The target was a DUF1971 domain-containing protein from Sphingomonadales, possibly a single domain of a longer chain. Its site combined a tryptophan-rich patch of β-strands with a neighboring N-terminal loop, and the binder was a nanobody. All structures and outcomes here were computed rather than measured, so every effect on binding is a prediction.

Target sequence: MSDPAALPASAAPYRKIGPFDATTLPSGLRAEHRLKEDVWGKLELLEGSVDFVWDDGRTANRHRLTTGNIQWVTPTTPHHLEVSAPFRLTIEFWK

Starting nanobody, numbered sequentially and not by an antibody scheme: DVQLQASGGGSVQAGGSLRLSCVASQNISSIFFMGWYRQVPGSQRERVALILNGRIYYAGSVEGRFTISRDNAKNSIYLQMNNLKPEDSAVYYCRALYDKPYWGQGTQVTVSS

Backbone model:
């Protein structure tokens, strides 16, 4: 069993993208993808809702995000977003 | 800002036990990441035990001896440390990830041979 990467003690945000809505969300985020090694993601739901889905085979892998929710994303962990309602969200990257 | 208050450190003989507590000033029931790190002077803080996205992970050096747990009603996590060794002597810090990472103040653990 491999240890997950822990967020480095000195980790800081280095890039932020968005806000996105259903028309501007990059299509790659709706398909399975993963962050680079040593990069953590911070997804923040500003309005509305999306579903965040872990694609790493875990049970209970789907999380409905609503206004004000934050979903952190670990390095190299496959995931995708599913859209079924209006939303606005931002994504911030930390290393 | 979130505040984390760690307590429960102290001095104990090798083979003994201690229980650390960390109280958060905000709700922990849906927190993505919370856990314990430790630091010996002159070294970087190292991970000890972690609750990450609902799963628990331990550093290899403490597995089988330390148990992390949480009490959502008290906004607290705990570290039960059994069969303590001199190598476990360090300042222990709790850490939590909300809108950004936060550190608690440390609590000293000293294990005498």
């Amino acid at each position: 069993m491999s240890d997950p990467a822990a967020l480095p003690a000195s980790a800081a945000p280095y890039r932020k993208i968005g806000p996105f809505d259903a028309t501007t969300l990059p299509s790659g985020l709706r398909a399975e993808h993963r962050l680079k090694e040593d990069v953590w993601g911070k997804l923040e739901l500003l309005e509305g809702s999306v579903d965040f889905v872990w694609d790493d085979g875990r049970t209970a892998n789907r999380h409905r995000l609503t206004t004000g929710n934050i979903q952190w994303v670990t390095p190299t962990t496959p995931h995708h977003l599913e859209v079924s309602a209006p939303f606005r969200l931002t994504i911030e990257f930390w290393k | 800002d979130v505040q984390l208050q760690a307590s429960g450190g102290g001095s104990v003989q090798a083979g003994g036990s201690l229980r650390l507590s960390c109280v958060a000033s905000q709700n922990i029931s849906s927190i993505f990441f919370m856990g314990w790190y430790r630091q010996v002077p002159g070294s970087q803080r190292e991970r000890v035990a972690l609750i990450l996205n609902g799963r628990i992970y331990y550093a290899g050096s403490v597995e089988g001896r330390f148990t992390i747990s949480r009490d959502n009603a008290k906004n607290s996590i705990y570290l039960q440390m059994n069969n303590l060794k001199p190598e476990d002597s360090a300042v222990y810090y709790c850490r939590a990830l909300y809108d950004k990472p936060y550190w608690g103040q440390g609590t000293q653990v000293t294990v005498s041979s």

At the outset, the nanobody's CDR1 set Phe32 and Phe33 against target Trp40, its CDR2 covered target Pro4, and its CDR3 reached target Leu7, Lys42, Trp72 and Trp94. Each variant was made from the template, the best design so far, and compared with it. Swaps always name binder residues.

The first swap, N53Q, replaced a CDR2 asparagine that only grazed target Trp54 and Arg58. It gave a predicted gain and entered the template. Gln53 hydrogen-bonded to target Trp54 and Gln71, made a backbone hydrogen bond with Arg58 and rested against His63, while binder Arg55 gained a salt bridge to target Asp56. The longer amide probably reached partners that asparagine could not, outweighing contacts lost by binder Phe32, Lys100 and Trp103.

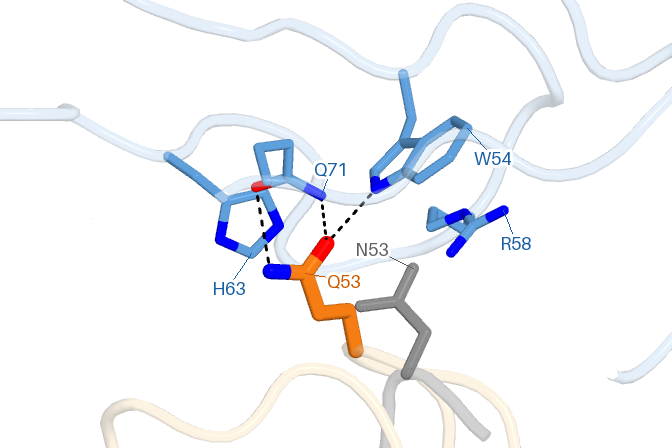
N53Q beside target Trp54, Arg58, His63 and Gln71, with the old side chain gray, the new one orange and target residues blue. Each close-up shows one of several predicted models, with close polar atoms joined by dashes; the text goes by what most predictions agree on, which may be fewer bonds.

R95M/L97V altered CDR3, where Arg95 hydrogen-bonded to the backbone of target Leu7 and Leu97 lay against target Leu7 and Trp72. Predicted affinity was essentially unchanged, and the template stayed. Met95 had no lasting contact, and Val97 kept only Trp72. Neither link to Leu7 seemed essential, at least in this combination.

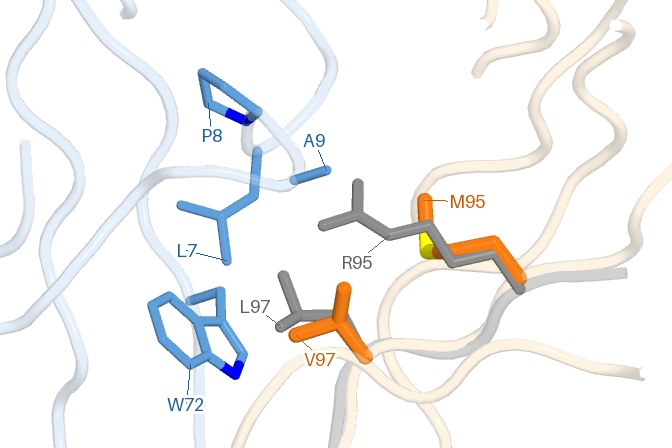
R95M/L97V with target Leu7, Pro8, Ala9 and Trp72.

K100W exchanged a CDR3 lysine that brushed target Trp72 and Trp94. The model rated this variant far less likely to bind, and it was dropped. It could not be placed reliably on the target. A rigid indole may have been too bulky for a spot that accommodated flexible lysine.

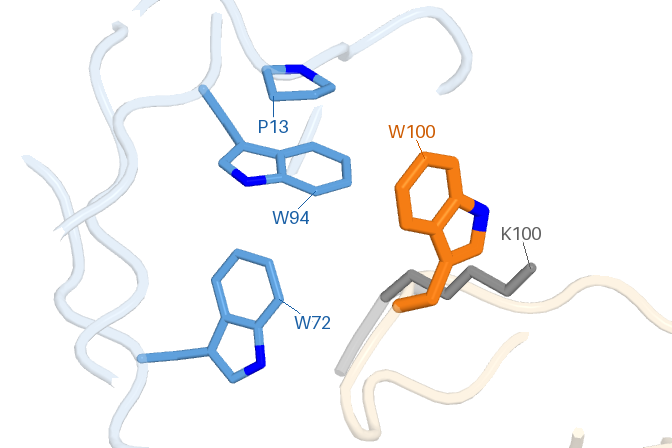
K100W with target Pro13, Trp72 and Trp94.

L52N changed a CDR2 leucine in marginal contact with target Ala5, Arg58 and Thr74. The swap was expected to enhance affinity and was carried forward. Asn52 formed a hydrogen bond to target Arg58, suggesting that a small polar group suited this spot better than a loosely fitted hydrophobic one.

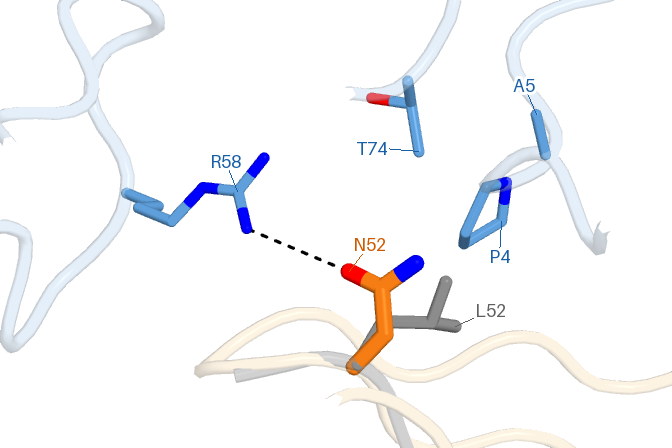
L52N with target Pro4, Ala5, Arg58 and Thr74.

R55F replaced the CDR2 arginine that paired with target Asp56 and lay against the like-charged target Arg58. The result was a large predicted loss, and Arg55 was retained. No dependable bound structure emerged. Phenylalanine would remove any charge repulsion, but it can form neither salt bridges nor side-chain hydrogen bonds, which probably mattered more.

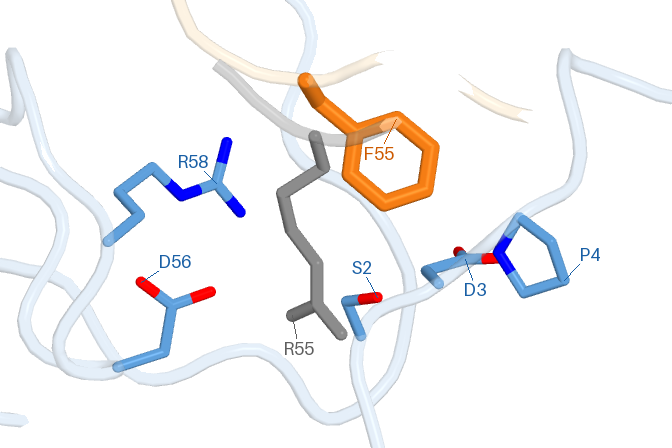
R55F with target Ser2, Asp3, Pro4, Asp56 and Arg58.

L97A shortened the leucine lying against target Leu7 and Trp72. It was expected to hurt badly and was discarded. The model settled on no convincing complex. Since valine had been tolerated alongside R95M, the position likely needed more hydrophobic bulk than a methyl group supplies.

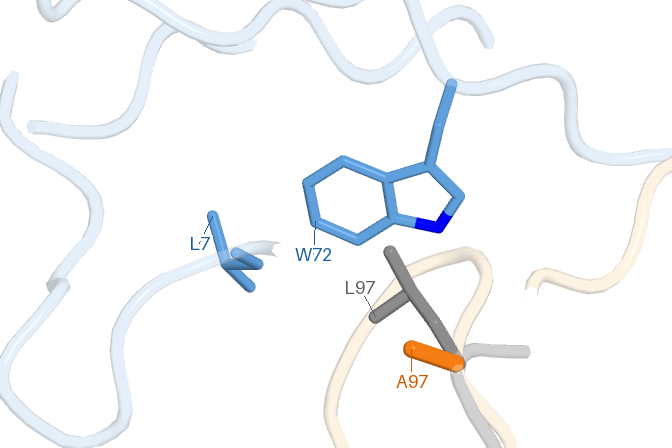
L97A laid onto the template's pose, with target Leu7 and Trp72.

Q53P revisited the glutamine that bonded to target Trp54, Gln71 and Arg58 and touched His63. This variant was predicted to bind more weakly, so the template stood. Pro53 kept only the His63 contact, and binder Phe32 lost target Trp54. Besides removing hydrogen bonds, proline restricts the backbone and may have distorted CDR2.

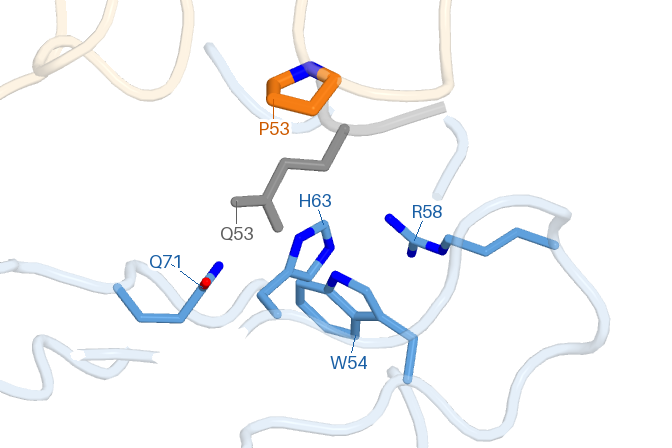
Q53P with target Trp54, Arg58, His63 and Gln71.

N52G/Y57I changed both Asn52, bonded to target Arg58, and Tyr57, which covered target Asp3 and Pro4. The pair was expected to reduce affinity and was set aside. Gly52 made no persistent contact, and Ile57 held only Pro4. Binder Phe32 lost target Thr74, while Phe33 shifted from target Ala6 to Ala5. Either smaller residue could have loosened the fit, and their effects could not be separated.

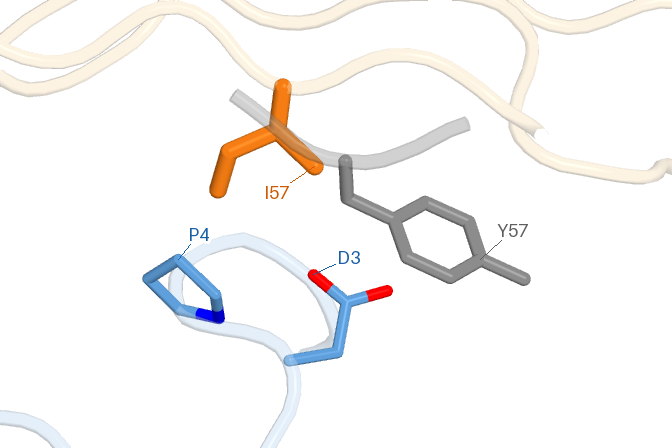
The Y57I swap with target Asp3 and Pro4.

Y98F removed the hydroxyl from a CDR3 tyrosine whose backbone hydrogen-bonded to target Trp72. A predicted loss followed, and tyrosine stayed. Phe98 preserved that bond, and binder Phe33 even gained target Ala5, so the contacts did not explain the result.

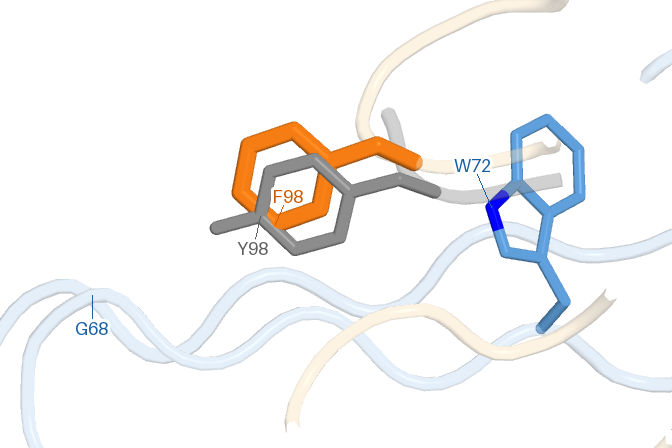
Y98F with target Gly68 and Trp72.

Y98G removed the whole side chain from the same Trp72-bonded residue. By the model, it was less likely to bind, and it was not kept. The backbone bond survived again, while binder Phe33 gained target Ala5 and Phe32 lost Thr74. Together, these variants suggested that the complete tyrosine contributed something beyond its backbone, perhaps by supporting the loop's shape.

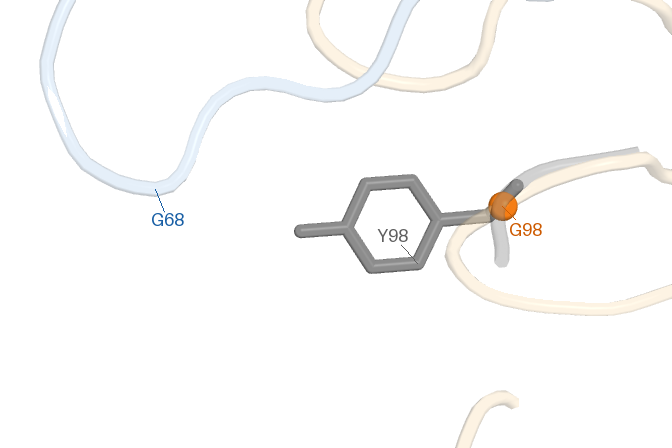
Y98G with target Gly68.

R95D reversed the charge of the arginine bonded to the backbone of target Leu7. It was predicted to bind much more weakly and was rejected. Its placement on the target was uncertain. Methionine had been tolerated here alongside L97V, so the likelier problem was introducing a short, negative side chain near backbone carbonyls, more than losing arginine.

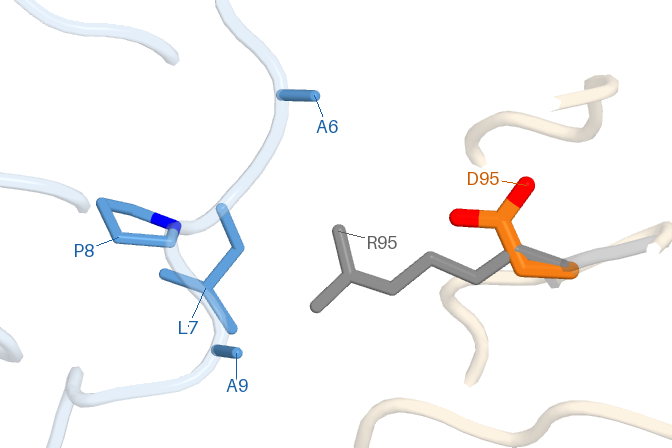
R95D superposed on the template's pose, with target Ala6, Leu7, Pro8 and Ala9.

L50Q replaced a CDR2 leucine that scarcely reached target Pro4 and Ala6. It was expected to help and joined the template. Gln50 hydrogen-bonded to the backbone of target Ala5. Binder Arg47 and Arg55 gained bonds to the backbones of target Pro4 and Ser2, respectively, and Arg47 met Ala6 as binder Phe33 left it. The target's N-terminal loop has mostly small side chains, so its accessible backbone probably favored polar partners.

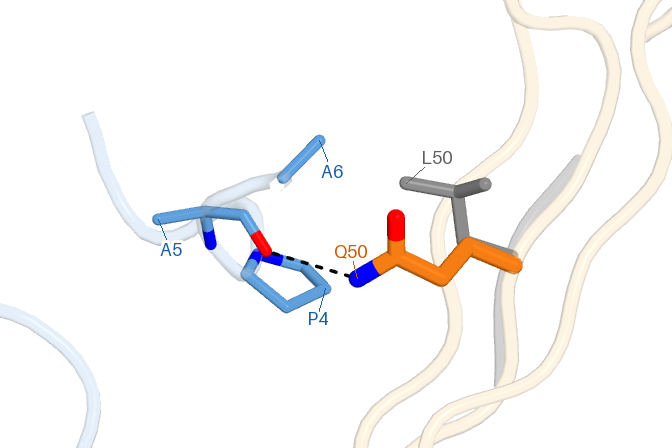
L50Q with target Pro4, Ala5 and Ala6.

I31F/Q53S combined a swap at CDR1 Ile31, which had no regular target contact, with one at Gln53, still engaged with target Trp54, Arg58, His63 and Gln71. The variant was predicted to bind more tightly and became the template. Neither new residue touched the target consistently, and binder Arg55 lost target Asp56 and its packing against Arg58. However, binder Phe32 regained target Trp40, and Phe33 settled against target Ala6 and Leu7. The benefit was probably indirect, through a better-seated CDR1, and neither swap could be credited alone. Gln53's hydrogen bonds were evidently dispensable in this setting.

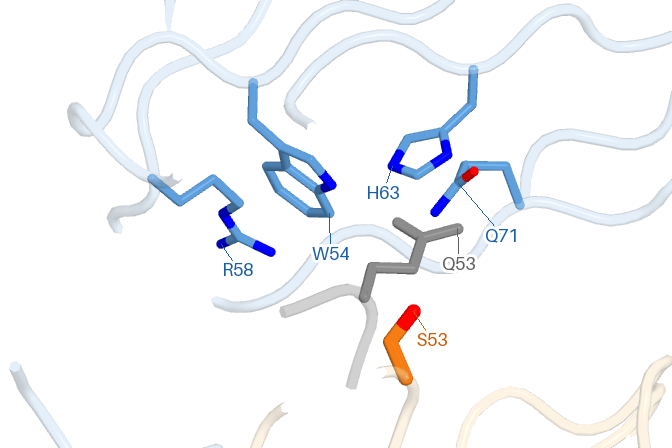
The Q53S swap with target Trp54, Arg58, His63 and Gln71.

R55W returned to Arg55, which now bonded to the backbone of target Ser2, touched Pro4 and remained near Arg58. The swap brought a predicted loss and was not adopted. Trp55 lay against target Met1, Pro4 and Arg58 but lacked the Ser2 bond. As with phenylalanine, aromatic packing seemed a poor substitute for arginine's polar reach.

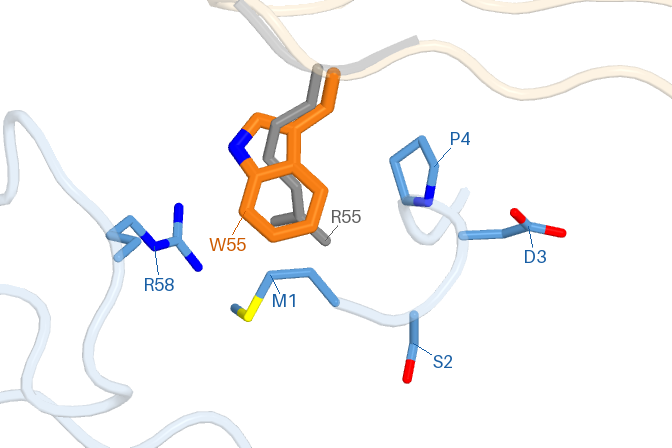
R55W with target Met1, Ser2, Asp3, Pro4 and Arg58.

F33P replaced the CDR1 ring resting on target Ala6 and Leu7. It was expected to reduce affinity sharply, and the template was unchanged. Pro33 only skimmed target Trp72, and neighboring Phe32 lost target Trp40, Trp72 and Thr74. Binder Phe31 found target His63 and Leu65, and Asn52 made a backbone hydrogen bond with Arg58, without making up the difference. Proline probably displaced CDR1 as well as removing a ring.

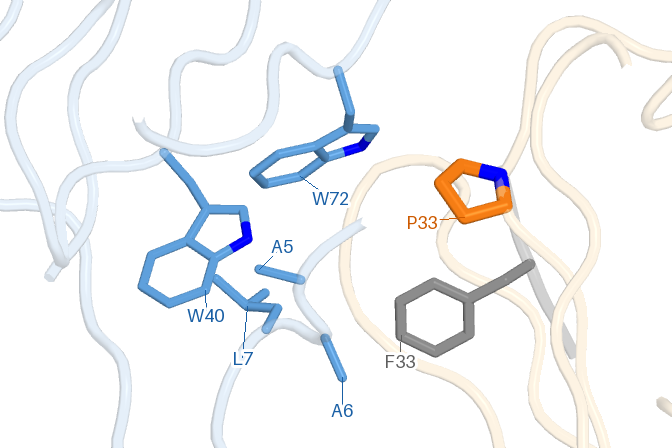
F33P with target Ala5, Ala6, Leu7, Trp40 and Trp72.

Q50L/N52L restored the original leucines in place of Gln50, which held target Ala5 and Ala6, and Asn52, which now sat against target Pro4. The predicted loss was large, and both amides stayed. Leu50 only grazed target Asp3 and Ala5, and Leu52 leaned on Ala5. Binder Arg47 gained a salt bridge to target Asp3, but it and Arg55 lost their bonds to the target backbone, and Phe32 lost Trp40. Consistent with the earlier single swaps, the polar pair appeared to support a wider network along the N-terminal loop.

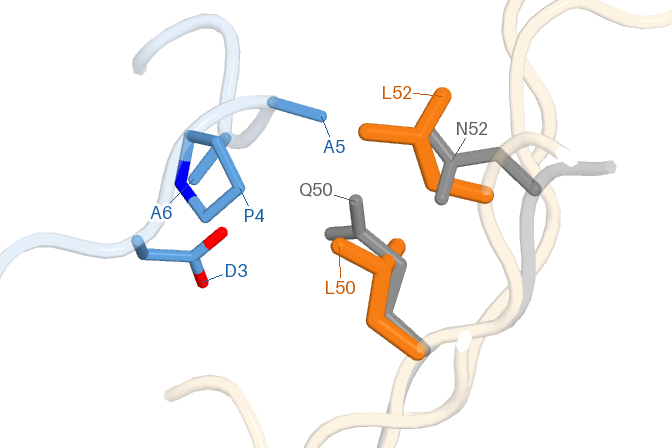
Q50L/N52L with target Asp3, Pro4, Ala5 and Ala6.

The best design overall was the template produced by I31F/Q53S. It differed from the start by I31F/L50Q/L52N/N53S, with a large predicted gain and a confidently modeled interface.

Final nanobody: DVQLQASGGGSVQAGGSLRLSCVASQNISSFFFMGWYRQVPGSQRERVAQINSGRIYYAGSVEGRFTISRDNAKNSIYLQMNNLKPEDSAVYYCRALYDKPYWGQGTQVTVSS

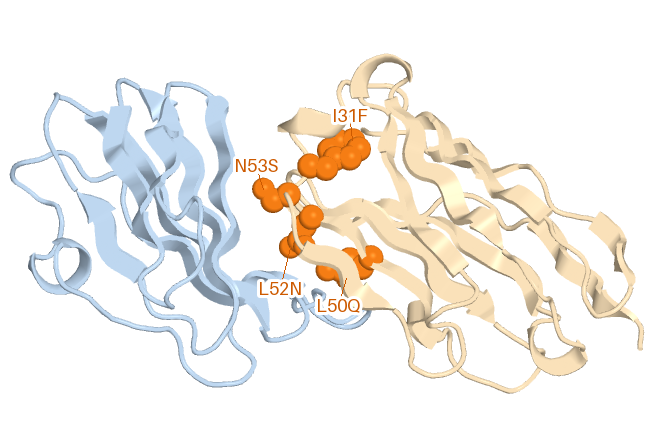
The whole final complex, with the target pale blue, the binder pale orange and side chains that differ from the start as orange spheres.

For this target, the predictions favored polar partners along the N-terminal loop and hydrophobic cover over the tryptophans. Binder Arg47, Gln50 and Arg55 hydrogen-bonded to the loop's backbone, with Asn52 and Tyr57 beside target Pro4. Aromatic Phe32 covered target Trp40, Trp72 and Thr74, while Phe33 covered Ala6 and Leu7. In CDR3, the model favored a branched hydrophobic residue at 97 against target Trp72 and tyrosine at 98, which also touched target Ile70 in the final complex. Binder Asp99 made a backbone hydrogen bond with target Lys42, and Lys100 and Pro101 met target Trp94. Phe31 and Ser53 were favored as a pair despite lacking direct contacts.

The predictions argued against proline at binder positions 33 and 53, leucines at 50 and 52, aromatics at 55, aspartate at 95, alanine at 97, phenylalanine or glycine at 98, and tryptophan at 100.